Side-chain changes in a minibinder against SdhE

The target is the FAD assembly factor SdhE from unclassified Betaproteobacteria.

Target sequence: MDRAARSRLAWKCRRGLLELDLVLERFLQRHGSSVGDAELELLWELLDHDDTDLWEIVSGRSERYDPRLASVVARLRAG

Starting binder sequence: GDEELLELFEYFKELAKYYIVEGFGIIRYLFDSLYEAALDKGNNFLYKEVEEFFDEYKKEYKKEKLKLLQQ

Co-folded model of the target and the binder:
């Protein structure tokens, strides 16, 4: 993952909901350097959800997302 | 061009002063559009400036939100 893609991923992870912001920050700290190109595309699609929808998905309260995103959803839920 | 993006950045910063809590989503959207434009043009200085400003704006948002919870 190149520098611009890392910056864009970190930017997309900056959120207004505190719990969501912390989950995404931790994900970047633990896994950010290991995200592959295919996974990155899926993450960008997932991160296009607004804060409320994304938090419901990541917290396990909602399964309303494109099934193609299941792997990145599972990664975010695992922490 | 770059001058237009810089003018938008200054304008969005002024808007952010008035929309700390209620308008956070709108402000986030505007800065996202500016960030993506700066990144597409390869303007490394501008998208980093956007990141830095938005991080401070987010801190102010959290402080103002806490004040409202104390009501």
């Amino acid at each position: 993952m190149d520098r611009a893609a890392r910056s864009r991923l970190a930017w997309k992870c900056r959120r207004g909901l505190l719990e969501l912001d912390l989950v995404l920050e931790r994900f970047l700290q633990r896994h950010g350097s290991s995200v592959g190109d295919a996974e990155l595309e899926l993450l960008w699609e997932l991160l296009d959800h607004d804060d409320t929808d994304l938090w419901e998905i990541v917290s396990g309260r909602s399964e309303r997302y494109d099934p193609r995103l299941a792997s990145v959803v599972a990664r975010l839920r695992a922490g | 061009g770059d001058e237009e993006l810089l003018e938008l950045f200054e304008y969005f910063k002024e808007l952010a002063k008035y929309y700390i809590v209620e308008g956070f989503g709108i402000i986030r959207y505007l800065f996202d559009s500016l960030y993506e434009a700066a990144l597409d043009k390869g303007n490394n200085f501008l998208y980093k400036e956007v990141e830095e400003f938005f991080d401070e704006y987010k801190k102010e948002y959290k402080k103002e939100k806490l004040k409202l919870l104390q009501q």

Every structure and every effect on binding described here is predicted by computation, not measured.

The first trial makes the change D55->W in helix 3 of the binder, and the variant ranks far worse than the starting design. D55 forms a salt bridge with R14, in a loop of the target. With tryptophan there, the binder cannot be placed on the target with confidence, so its new contacts are unknown. A bulky, neutral ring is probably a poor substitute for a small acid facing an arginine.

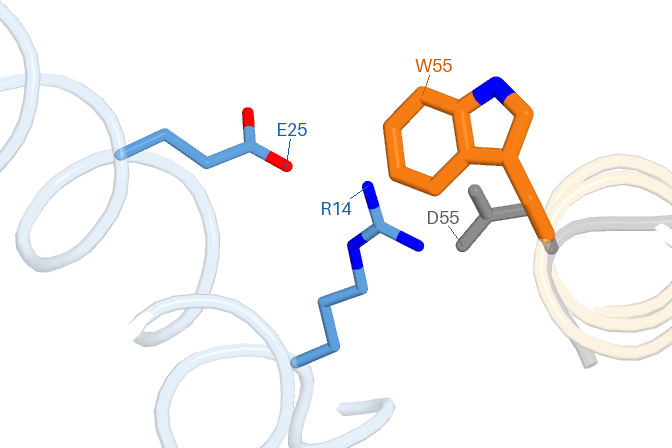
D55->W is shown near target R14 and E25, with the old side chain in gray, the new one in orange and the target's residues in blue. Throughout, dashed lines are the polar contacts of just the one model drawn; the text follows the consensus of the predictions, so the two can differ.

Next comes N44->E, also in helix 3, and predicted affinity rises sharply. The asparagine has no lasting contact with the target, whereas the glutamate forms a salt bridge with target R3. Its extra length and negative charge likely let a previously idle position reach and hold this arginine. The variant becomes the best design so far, and E44 is carried forward.

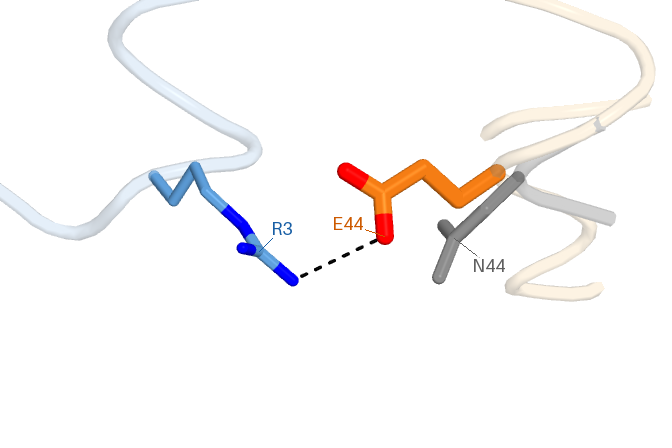
N44->E is shown with target R3.

With E36->Y in helix 2, the modelled interaction gets much weaker. E36 lies against target R8 and pairs its charge with both R8 and K12. The tyrosine variant yields no reliable model of the complex. Tyrosine cannot supply a negative charge to these basic neighbours, which may explain the result, and E36 stays.

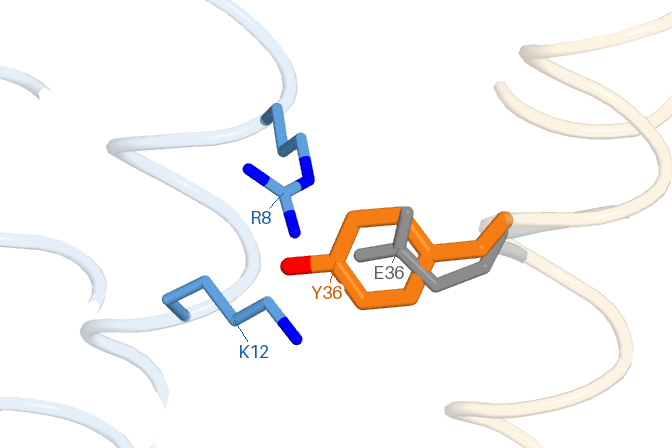
E36->Y is shown with target R8 and K12, with the variant laid onto the earlier design's pose.

The change Y35->V, one position earlier in helix 2, is far inferior by the score. Y35 hydrogen-bonds to the backbone of target S7 and rests against R8 and W11. Valine, short and without a hydroxyl, keeps only the W11 contact. The binder also shifts on the target, and its D32 loses a salt bridge with target K12. New contacts, from binder R28 to target W11 and from binder L39 to target S7, apparently do not compensate.

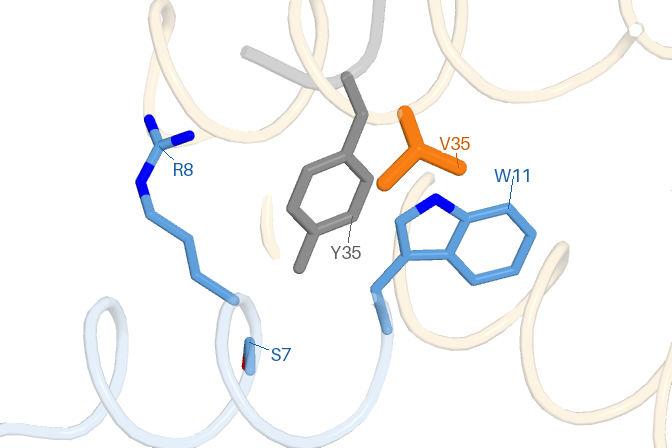
Y35->V is shown with target S7, R8 and W11.

Predicted affinity falls with F24->Q in helix 2. The phenylalanine ring lies on target G16, a loop residue whose lack of a side chain leaves the backbone open to close packing. Glutamine only grazes R15 and G16. Nearby, binder Y61 comes off G16, and binder K62 loses its salt bridge with target D21. A flexible, polar side chain seems to support this end of the interface less well than a hydrophobic one.

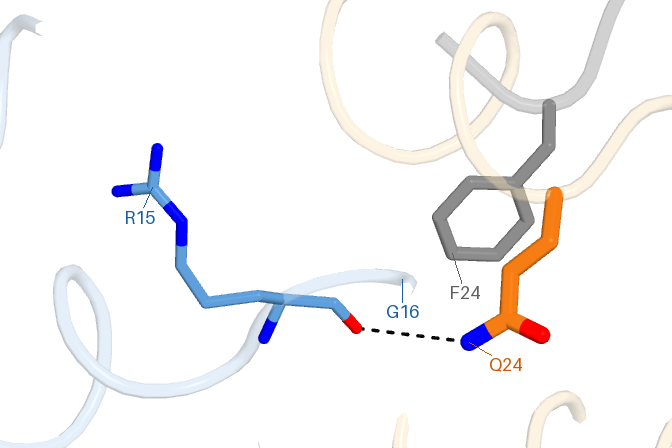
F24->Q is shown beside target R15 and G16.

The trial of Y61->S, in helix 3, ranks worse than the best design so far. Y61 also covers target G16, while the much smaller serine makes no consistent contact with the target. The salt bridge between binder K62 and target D21 disappears again. This suggests that position 61 needs a large side chain to reach the loop.

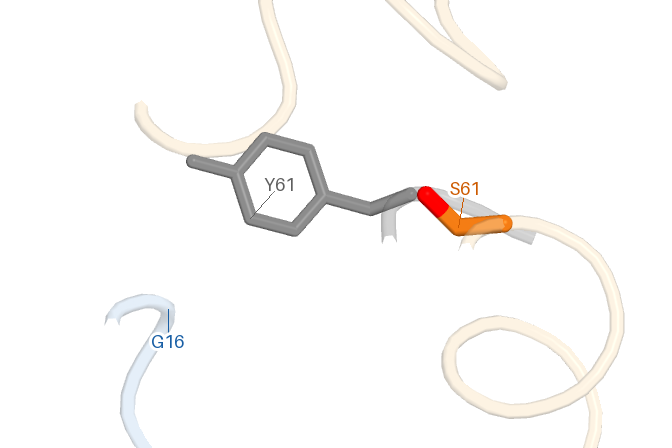
Y61->S is shown with target G16.

Back at position 44 in helix 3, E44->Q weakens the modelled interaction. The salt bridge with target R3 gives way to a faint touch. The comparison is instructive because glutamine has nearly the size and shape of glutamate but no charge. Since both neutral amides, asparagine and glutamine, rank below glutamate, the charge appears to matter beyond simple reach. E44 is kept.

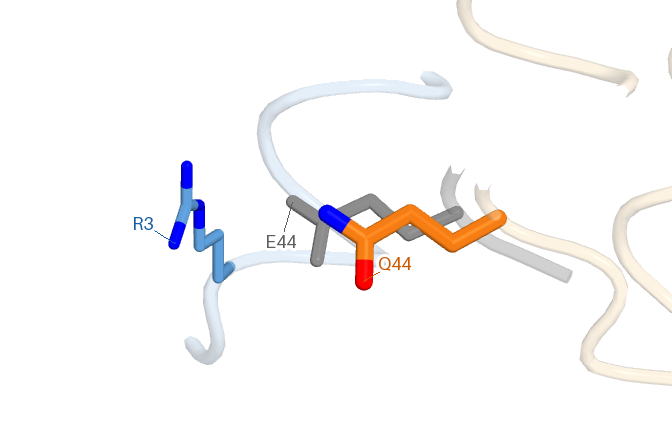
E44->Q is shown with target R3.

L39->A, in helix 2, brings a large fall in predicted affinity. Leucine leans on target R8, whose long hydrocarbon stem offers a packing surface below its charged tip. Alanine has no stable contact with the target. Binder Y35 gains a hydrogen bond to the R8 backbone and binder E51 settles against target W11, but these do not seem to replace what the leucine provides.

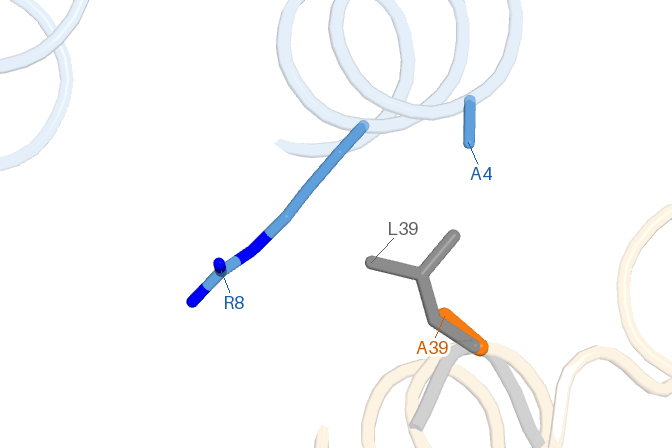
L39->A is shown with target A4 and R8.

The change F24->L in helix 2 leaves the ranking about the same. Leucine keeps the contact with target G16 and also reaches target L18. Other contacts are exchanged: binder K58 now touches L18, for example, while binder Y35 comes off target R8. Set beside the glutamine result, this suggests that hydrophobic character matters more than an aromatic ring at position 24. The best design so far retains F24.

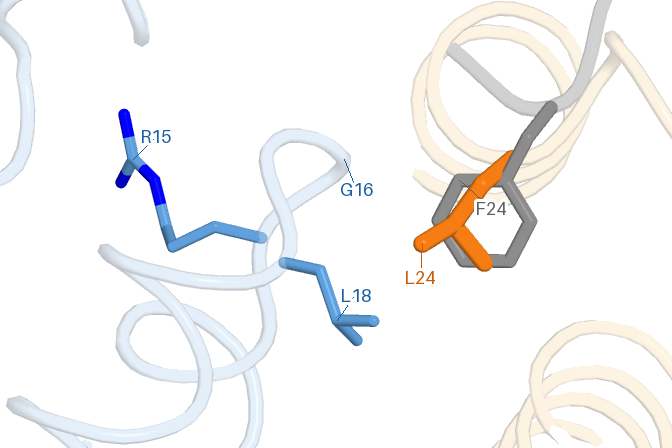
F24->L is shown with target R15, G16 and L18, with the old binder laid onto the new pose.

By the score, D32->Y in helix 2 is far inferior. D32 hydrogen-bonds to target W11 and forms a salt bridge with target K12. The variant has no trustworthy placement on the target, so any explanation must rest on the old contacts. A small carboxylate suits both the indole NH of a tryptophan and the charge of a lysine, whereas tyrosine is neutral and may be too large for the space.

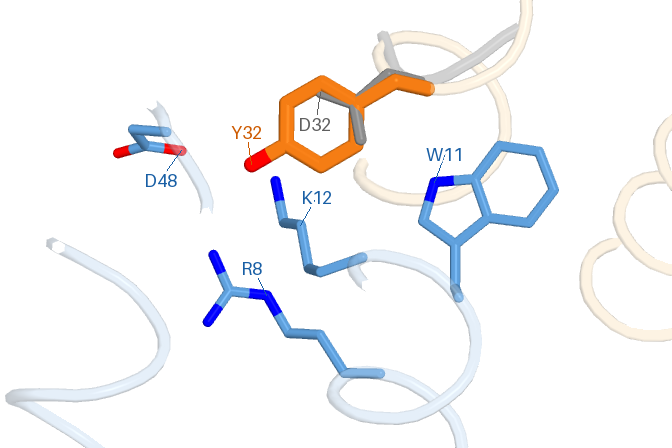
D32->Y is shown with target R8, W11, K12 and D48, with the variant laid onto the earlier design's pose.

The modelled interaction gets much weaker with E51->S in the binder's helix 3. In the best design so far, E51 lies along target R14. Serine touches target W11 instead, and binder K48 loses a hydrogen bond to target S7. A long, acidic side chain plausibly suits the surroundings of R14 better than a short, neutral one, although the contacts only partly explain so large a drop.

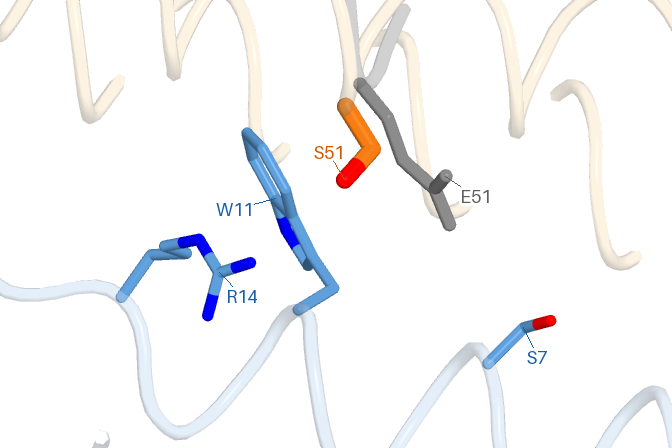
E51->S is shown with target S7, W11 and R14.

Further along helix 3, K58->I ranks worse. The lysine forms a salt bridge with target D21, and isoleucine trades it for packing against target R15. Elsewhere, binder R28 and D32 lose their polar links to target K12, and binder Y35 leaves target R8. The new packing seems too limited to pay for these losses.

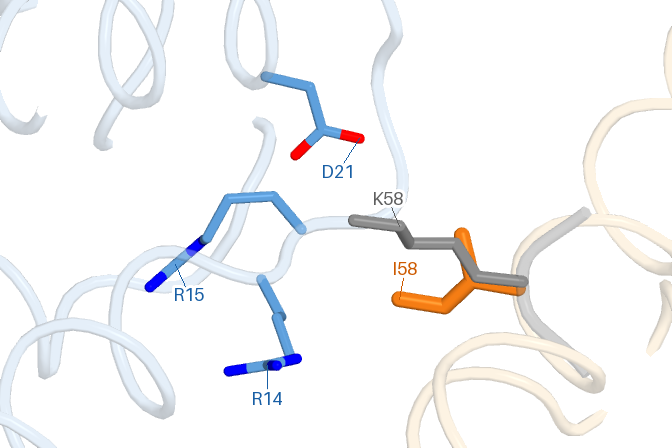
K58->I is shown with target R14, R15 and D21.

At the same position, K58->L raises predicted affinity. Leucine also gives up the salt bridge with target D21, but it lies against both R14 and R15 of the target loop. Binder R28 gains a hydrogen bond to the backbone of target W11, binder E51 meets the same tryptophan, and binder Y35 closes onto target S7. The links from R28 and D32 to target K12 are lost, as with isoleucine, and binder F24 lifts off target G16.

Leucine and isoleucine have the same size and similar hydrophobicity, so shape is the likely difference. Leucine branches farther from the backbone, which generally suits a helix and may fit the arginine stems better. This variant, carrying N44->E + K58->L, is now the best design so far.

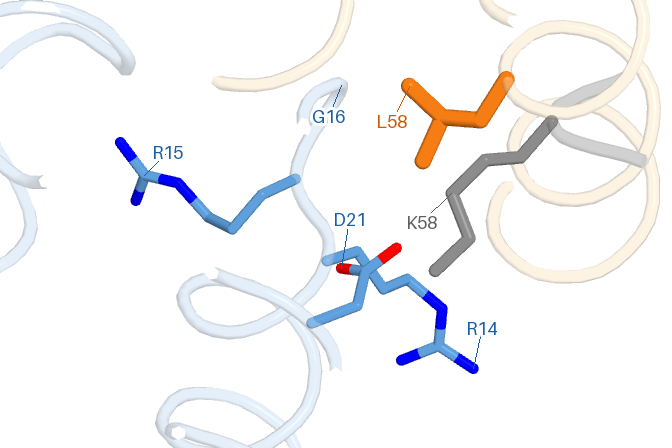
K58->L is shown with target R14, R15, G16 and D21.

Y35->V in helix 2 is then tried on this new background, and it again ranks far worse. Here the tyrosine sits against target S7 and W11 and hydrogen-bonds to the S7 backbone, while valine touches only W11. Binder L39 moves from target A4 to S7, binder Y47 picks up a hydrogen bond to the S7 backbone, and binder E51 comes off W11. The same result in both backgrounds suggests that neighbours cannot readily stand in for the tyrosine's ring and hydroxyl.

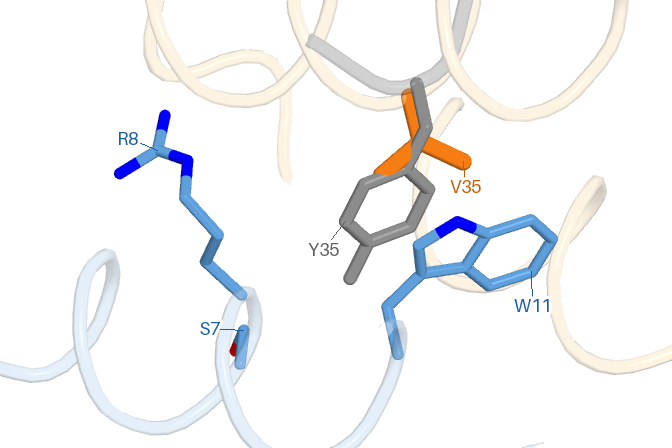
Y35->V is shown with target S7, R8 and W11.

Predicted affinity is essentially unchanged by F54->M in helix 3. Both side chains press against target W11. Binder D55 stops packing against target R14, while binder R28 is no longer close to the like charge of target R15, and these effects may offset each other. A sizeable hydrophobic group seems sufficient at position 54, with or without a ring. F54 stays.

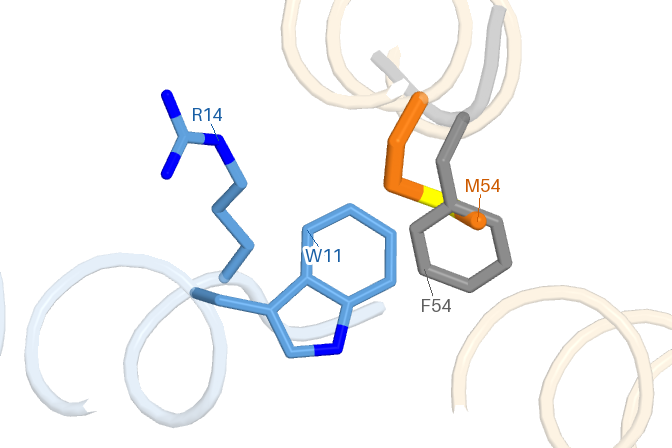
F54->M is shown with target W11 and R14.

The variant with E51->Y in helix 3 is inferior by the score. In the best design so far, binder E51 contacts target W11 and R14 and forms a salt bridge with the latter. Tyrosine touches both, adds target A10, and replaces the salt bridge with a hydrogen bond. Among other shifts, binder D55 loses its packing against R14, and binder K62 brings its positive charge close to that arginine. Together with the serine result, this suggests that an acid near R14 is worth more than a broader contact surface.

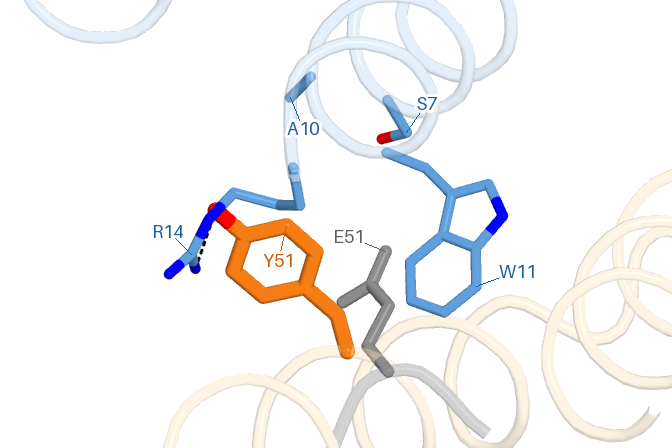
E51->Y is shown with target S7, A10, W11 and R14.

With L39->I in helix 2, the modelled interaction gets weaker. Leucine fits against target A4 and R8, whereas isoleucine only brushes them. Binder R28 loses its hydrogen bond to the backbone of target W11, and binder Y35 its packing on target S7, although binder E36 gains a salt bridge with target K12 and binder F24 returns to target G16. As with alanine, the likely problem is too little hydrophobic bulk far enough out from the helix.

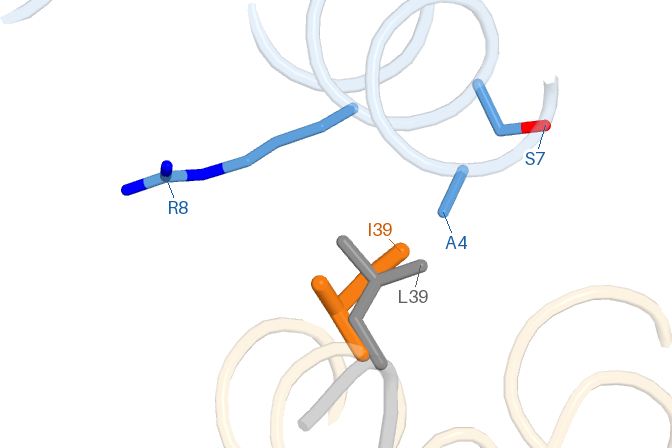
L39->I is shown with target A4, S7 and R8.

The best design overall carries N44->E + K58->L. It ranks far better than the starting design, and its interface is predicted with confidence.

Final binder sequence: GDEELLELFEYFKELAKYYIVEGFGIIRYLFDSLYEAALDKGNEFLYKEVEEFFDEYLKEYKKEKLKLLQQ

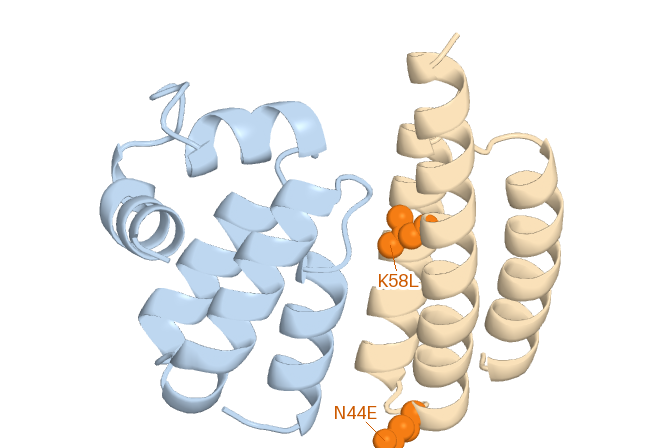
The whole final complex is shown with the target in pale blue, the binder in pale orange and the side chains that differ from the start as orange spheres.

The predictions favor a binder whose helices 2 and 3 surround target W11 with hydrophobic side chains and meet the nearby arginines with acids. Binder F31, Y35, V50 and F54 pack around W11, and D32 hydrogen-bonds to it. Position 54 accepts methionine, but position 35 favors tyrosine, which also bonds to the backbone of target S7. The favored acids are binder E44 facing target R3, binder E36 facing target R8, and binder E51 and D55 facing target R14.

Leucine is favored at binder position 39, against target A4 and R8, and at position 58, against target R14 and R15. At the target's loop, binder Y61 covers G16, and binder position 24 does better with phenylalanine or leucine than with glutamine, although it has no steady contact in the final model. Binder R28 and K62 hydrogen-bond to the target's backbone, and K62 pairs with target D21, but no trial changes them, nor F31 or V50.

The predictions argue against putting large aromatic rings in place of the acids at binder positions 32, 36, 51 and 55, removing the charge at 44, or shrinking the side chains at 35, 39, 51 and 61. They also argue against treating isoleucine as equivalent to leucine, since at both 39 and 58 leucine ranks better.